# A nanobody against a DUF982 domain

The target is a DUF982 domain-containing protein from Ensifer.

Target sequence: MAEDRWEREERYGRDLEKAKQPAPWNESVVISLPNADHEVLVGSASEAVAVLRNTWSGSRSGPAYQAALTTCLEAMNGHLPGYMARLAFEEAAREAGVLR

Starting nanobody, numbered sequentially: QVQLQESGGGLVQPGGSLRLSCAASGRLSSTYLGSWFRQAPGKEREFVAVAYPPGGGTFYADSVQGRFTVSRDDAKNTVYLQMNSLKPEDTAVYYCAIFDLNESGRPDTYWGQGTQVTVSA

Modelled complex:
Amino acid sequence: MAEDRWEREERYGRDLEKAKQPAPWNESVVISLPNADHEVLVGSASEAVAVLRNTWSGSRSGPAYQAALTTCLEAMNGHLPGYMARLAFEEAAREAGVLR
Amino acid sequence: QVQLQESGGGLVQPGGSLRLSCAASGRLSSTYLGSWFRQAPGKEREFVAVAYPPGGGTFYADSVQGRFTVSRDDAKNTVYLQMNSLKPEDTAVYYCAIFDLNESGRPDTYWGQGTQVTVSA
Repeated sequence: MAEDRWEREERYGRDLEKAKQPAPWNESVVISLPNADHEVLVGSASEAVAVLRNTWSGSRSGPAYQAALTTCLEAMNGHLPGYMARLAFEEAAREAGVLR
Repeated sequence: QVQLQESGGGLVQPGGSLRLSCAASGRLSSTYLGSWFRQAPGKEREFVAVAYPPGGGTFYADSVQGRFTVSRDDAKNTVYLQMNSLKPEDTAVYYCAIFDLNESGRPDTYWGQGTQVTVSA
């Protein structure tokens, strides 16, 4: 039975009390960037932000990119659930053609 | 510079409905997230719902899934929360939150002052 993503994220957020946190997620998002020799496993909102800001090859002005960055940052701030950050990042990766 | 004003709260019987509005004054990007949180006495503020820009969908806490609907009207700079089948455990102060990014890609987050919703038998 798959773990309830909301329960995991709620537990994580309570432990952190508004401090910025990696906001890890159970299943990594796997991406293949043009400038990398192999696939990159992204396992947290903080890792996703690093990818979106530093190594991202897709458009940075489009709504999927912006939504992913916003959601990941707010998951790190404890406002939004981590599973939403994963979904938003996955959608940005899909739109950019780098999702594996 | 964005100010949020919630409205639509009040007293309602169990099973009833309310519609909350959150009017934003000031400029928002086209990619902001419109959301609702709530805080009951003695409890931490908890996520209720979020609406992404068109095409991105809506998401809800498990406790309100199927009963609450979040939406946004970008022409009016307003976020809504339709609350149906209300229960006493929905009693809380409800806060609108707008999550946006500034030009540097950093968080630009705004909170309203809250509107009281009371569901009493």

All structures and binding effects here are predicted by computation, and none has been measured in a laboratory.

## Aromatic contacts and their neighbors

The first variant swaps Y to Q at position 52 and F to H at position 59, both in the binder's CDR2. Both original rings touch target M84, and Y52 also meets target A67 and hydrogen-bonds to T71. The pair is predicted to destabilize the complex greatly, so the starting design remains the baseline. No reliable pose emerges, perhaps because polar replacements cover methionine poorly.

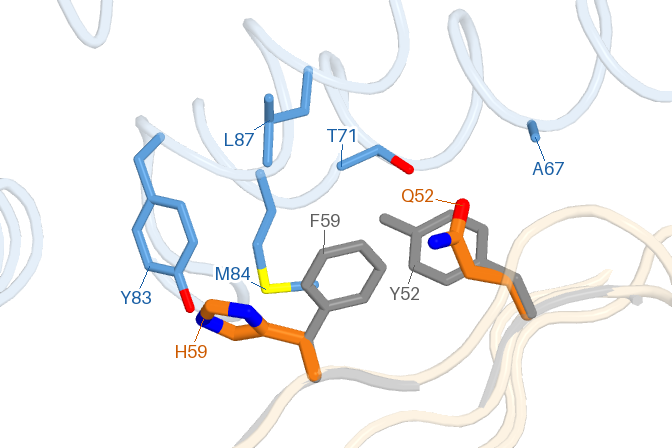
Q52 and H59 overlaid on the baseline pose near target A67, T71 and M84, with old side chains gray, new ones orange and target residues blue. Each close-up shows one of several predicted models, with close polar atoms joined by dashes; the text counts only contacts that most of the models share.

In CDR3, F99 lies against target E74, H79 and L80, and P107 against target L73. Swapping F to V at position 99 and P to L at position 107 is predicted to make binding much weaker. The placement becomes uncertain, and either swap could be responsible.

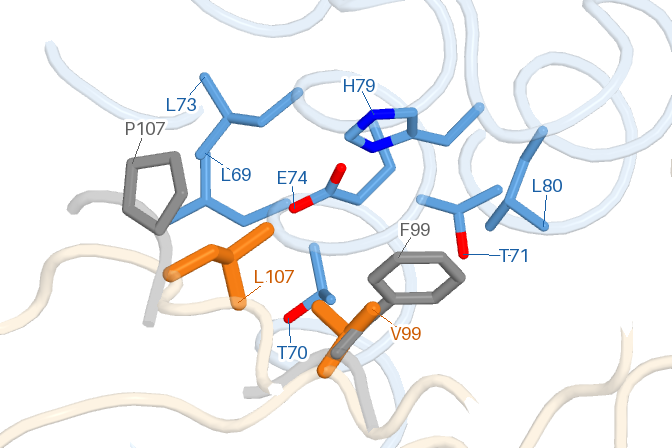
V99 and L107 overlaid on the baseline pose near target L73, E74, H79 and L80.

Next come L to F at position 33, where the CDR1 leucine touches target T70, and P to V at position 107, beside target L73. This variant is predicted to bind far worse. It has no dependable pose, and crowding by the ring is one possibility.

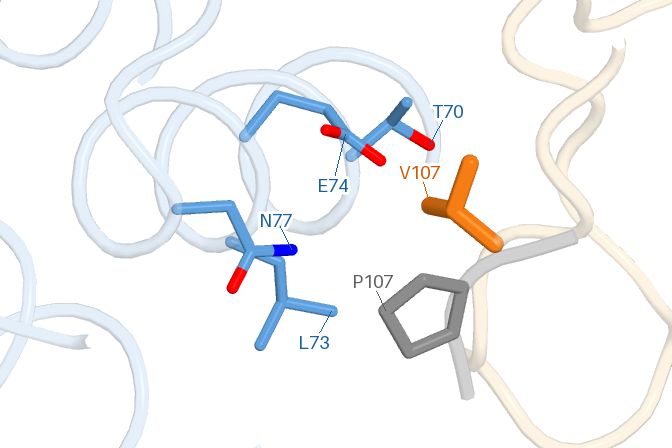
V107 overlaid on the baseline pose near target T70, L73 and E74.

T to E at position 31 replaces a CDR1 residue resting on target P63 and Q66. Predicted binding is much weaker. The pose is unresolved, but a longer, charged side chain may fit poorly beside these uncharged partners.

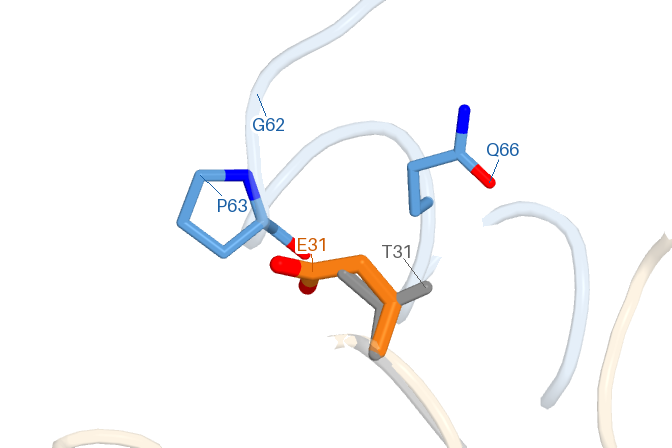
E31 overlaid on the baseline pose near target P63 and Q66.

Y to V at position 52 removes the tyrosine that reaches target A67, T71 and M84. This is predicted to destabilize the complex strongly. Valine keeps only A67, the binder shifts, and its framework W111 loses target H79. Tyrosine's reach and hydrogen bond probably help position the whole nanobody.

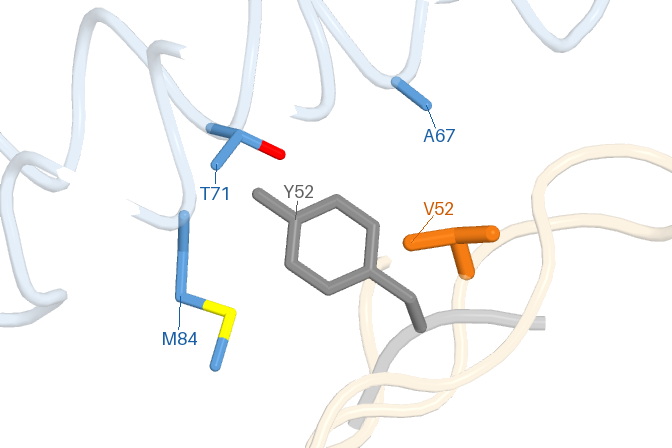
V52 with target A67, T71 and M84.

Another variant combines Y to H at position 52, beside target T71, with F to I at position 99, beside target E74, H79 and L80. It is predicted to bind far more weakly. No clear pose forms, possibly because both side chains shrink.

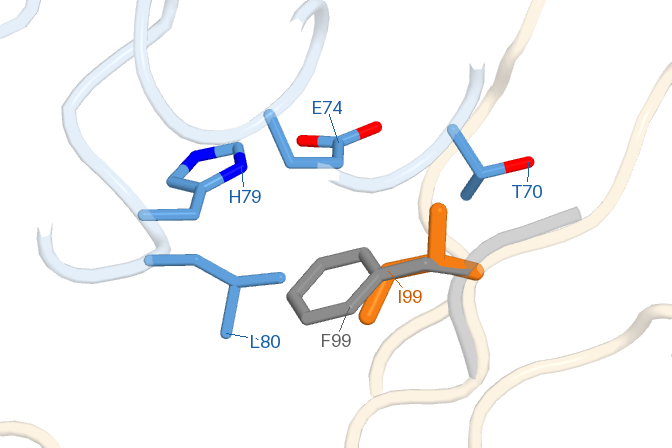
I99 overlaid on the baseline pose near target E74, H79 and L80.

Binder L33 and L101 both touch target T70, and L101 also touches target L69. With L to I at positions 33 and 101, predicted binding is far worse and the pose is uncertain. Isoleucine is equally hydrophobic but branches nearer the backbone, so shape may matter at one or both sites.

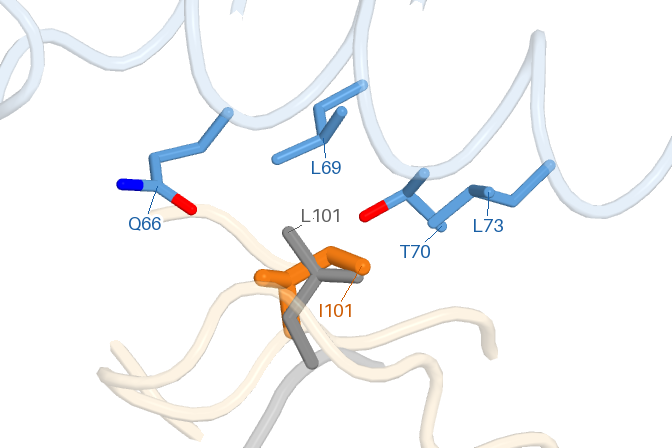
I101 with target Q66, L69 and T70.

## Loop glycines and the helix-facing surface

Binder G56 in CDR2 has no lasting target contact, while G105 in CDR3 hydrogen-bonds through its backbone to target R53. G to F at position 56 with G to L at position 105 is predicted to bind worse. The nanobody docks differently, with F56 on target L80, P81 and M84 and L105 without a steady partner. The ring's new contacts apparently do not make up for the original arrangement.

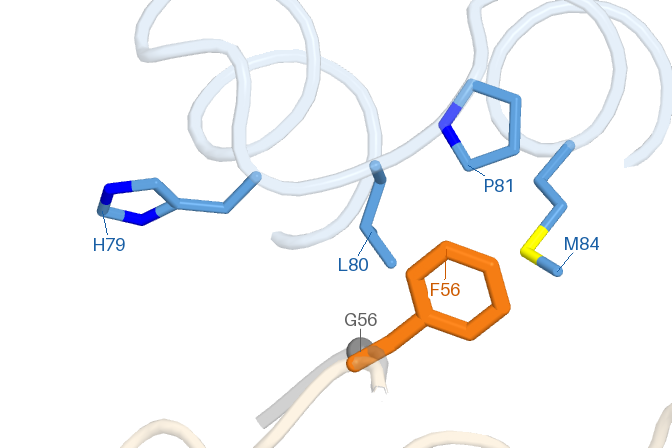
F56 near target L80, P81 and M84, with the old binder overlaid on the new pose.

F to W at position 59 changes a contact with target M84, and F to N at position 99 changes those with target E74, H79 and L80. Together they are predicted to destabilize the complex severely. With no trustworthy pose, added bulk and lost hydrophobic surface are both plausible causes.

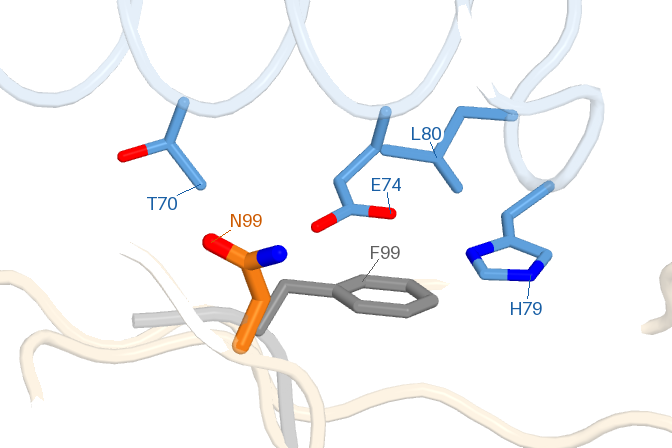
N99 overlaid on the baseline pose near target E74, H79 and L80.

The next pair is F to L at position 99 and P to L at position 107, whose original residues cover target L73, E74, H79 and L80. Much weaker binding is predicted, again without a settled pose. Every replacement of F99 accompanies a large loss, although none is tested alone.

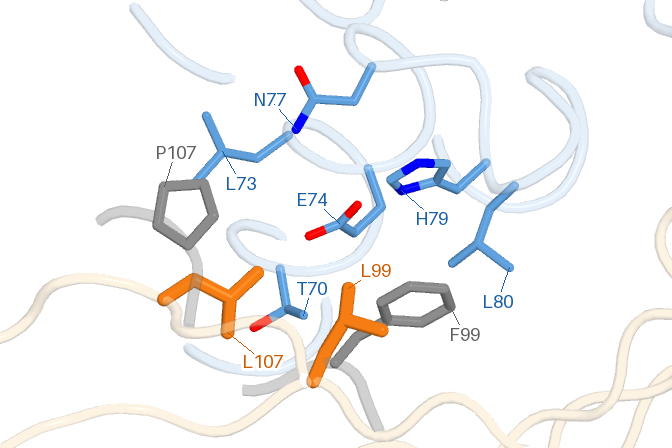
L99 and L107 overlaid on the baseline pose near target L73, E74, H79 and L80.

L to Y at position 33, against target T70, comes with T to K at position 109, where the CDR3 threonine hydrogen-bonds to target E74. The variant is predicted to bind far worse. No pose is well defined, so a nearby opposite charge evidently does not guarantee a salt bridge.

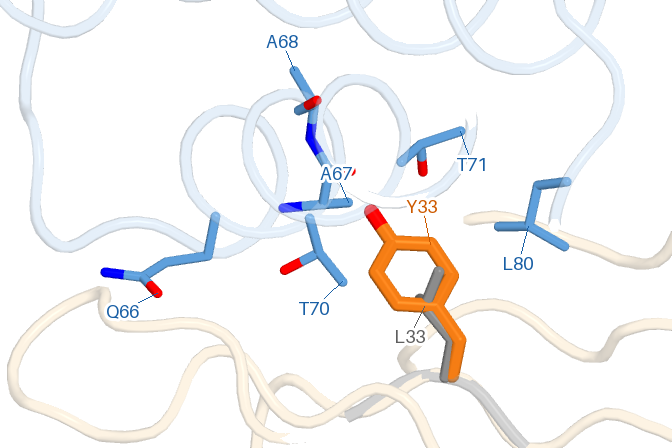
Y33 overlaid on the baseline pose near target A67, T70 and T71.

G to L at position 105 now appears alone, at the backbone contact with target R53. It is predicted to weaken binding greatly, and the starting design is still the baseline. The pose is unreliable. This version of the loop may need glycine's flexibility.

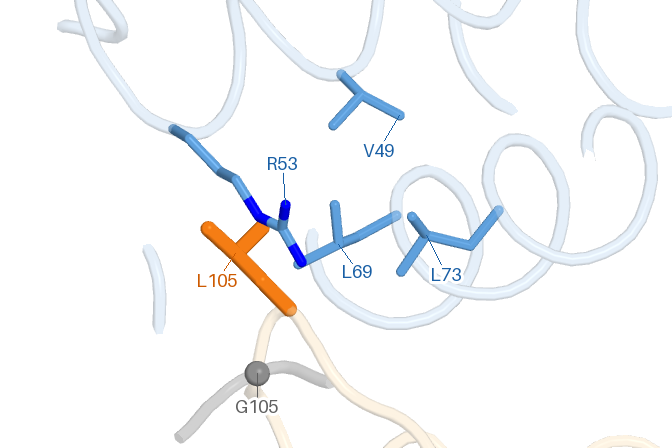
L105 overlaid on the baseline pose near target R53, L69 and L73.

## The loops along target P63 to E74

In CDR3, R106 only grazes target R53, and P107 touches target L73. R to T at position 106 with P to V at position 107 is predicted to stabilize the complex, and this variant becomes the baseline. T106 brushes target R53 and L73, V107 spans target T70, L73 and E74, and binder L101 loses T70. Broader packing or removal of a positive charge near R53 could explain the gain. Valine's earlier showing alongside F33 therefore need not reflect valine itself.

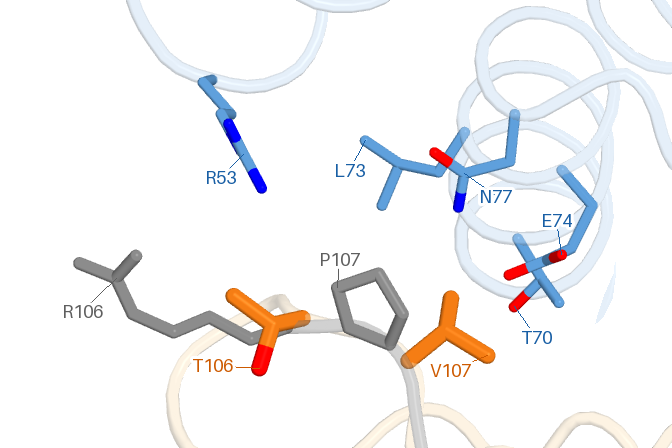
T106 and V107 with target R53, T70, L73 and E74.

In this baseline, binder T31 touches and hydrogen-bonds to target Q66, and L33 still meets target T70. T to Q at position 31 with L to Y at position 33 is predicted to bind much more weakly. No credible pose results, consistent with CDR1 having little room for larger residues.

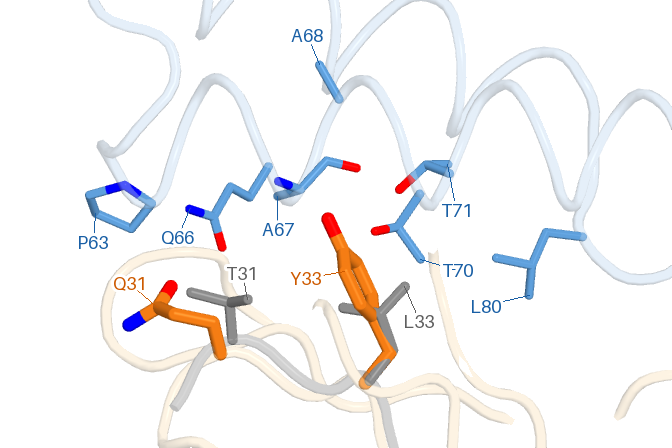
Q31 and Y33 overlaid on the baseline pose near target P63, Q66 and T70.

G to L at position 105 returns, again where the backbone bonds to target R53. The variant is predicted to bind more tightly and becomes the baseline. L105 keeps that hydrogen bond and adds hydrophobic contact with target L69. The same swap has the opposite effect in the starting design, which suggests that T106, V107 or both let the loop accommodate leucine.

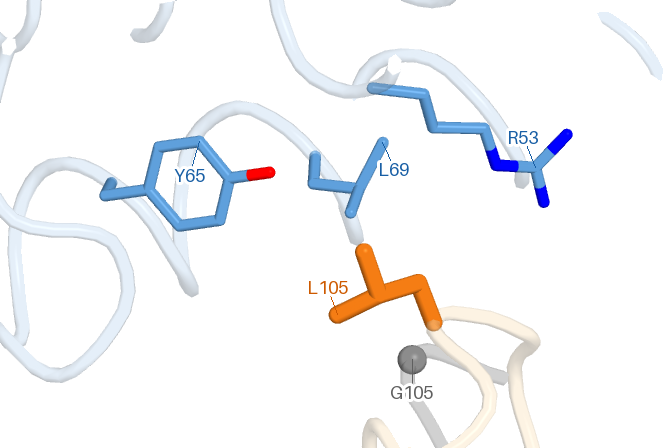
L105 with target R53, Y65 and L69.

L to M at position 101 changes a side chain now lying on target Q66 and L69. A large destabilization is predicted, so leucine stays. M101 keeps both partners and adds target T70, and binder F59 gains target L87, but L105 loses target L69. Methionine may displace its neighbor, though the contacts do not fully explain so large a loss.

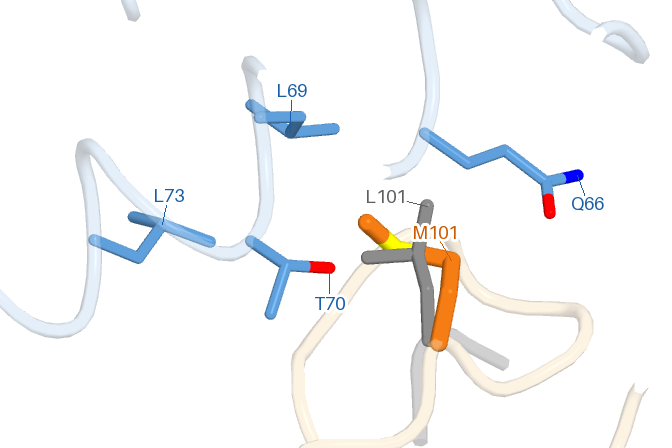
M101 with target Q66, L69 and T70.

G to L at position 56 and D to T at position 100 change two binder residues without steady target contacts. This variant is predicted to bind better and becomes the baseline. Binder L56 and P53 now both touch target P63, while T100 still has no regular partner. Covering the proline may help, but so may removing aspartate's charge.

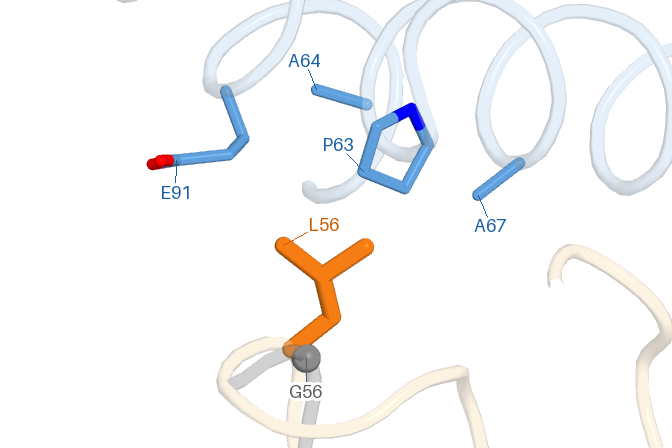
L56 near target P63, A64 and A67, with the old binder overlaid on the new pose.

## The whole interface

The best design carries L56, T100, L105, T106 and V107. It is predicted to bind far more tightly than the start, with a confidently modelled interface.

Final sequence: QVQLQESGGGLVQPGGSLRLSCAASGRLSSTYLGSWFRQAPGKEREFVAVAYPPGLGTFYADSVQGRFTVSRDDAKNTVYLQMNSLKPEDTAVYYCAIFTLNESLTVDTYWGQGTQVTVSA

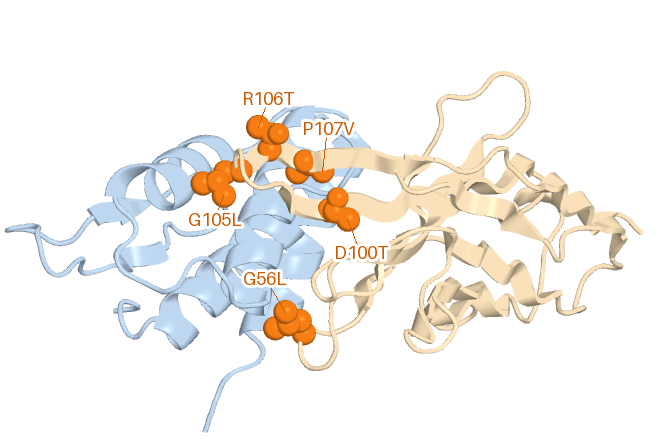
The final complex, with the target pale blue, the binder pale orange and changed side chains as orange spheres.

The predictions favor aromatic residues around target H79 to M84, supplied by binder F37, F47, F59, F99 and W111. Binder Y52 provides a ring against target A67 and a hydrogen bond to T71. Framework D62, never swapped, forms salt bridges with target R14 and K18 in the final model.

Along the target helix, they favor a small polar T31 at target Q66 and closely fitting aliphatic residues: L33 at T70, L56 at P63, L101 and L105 at L69, and V107 across T70, L73 and E74. The binder's backbone at position 105 bonds to target R53, and leucine there is favored only with T106 and V107 present. Threonine at position 100 is supported only together with L56.

They disfavor shrinking Y52, glutamate at position 31 and methionine at position 101. Rings at positions 33 or 56 and replacements of F59 or F99 also look unfavorable, though that evidence comes only from paired swaps.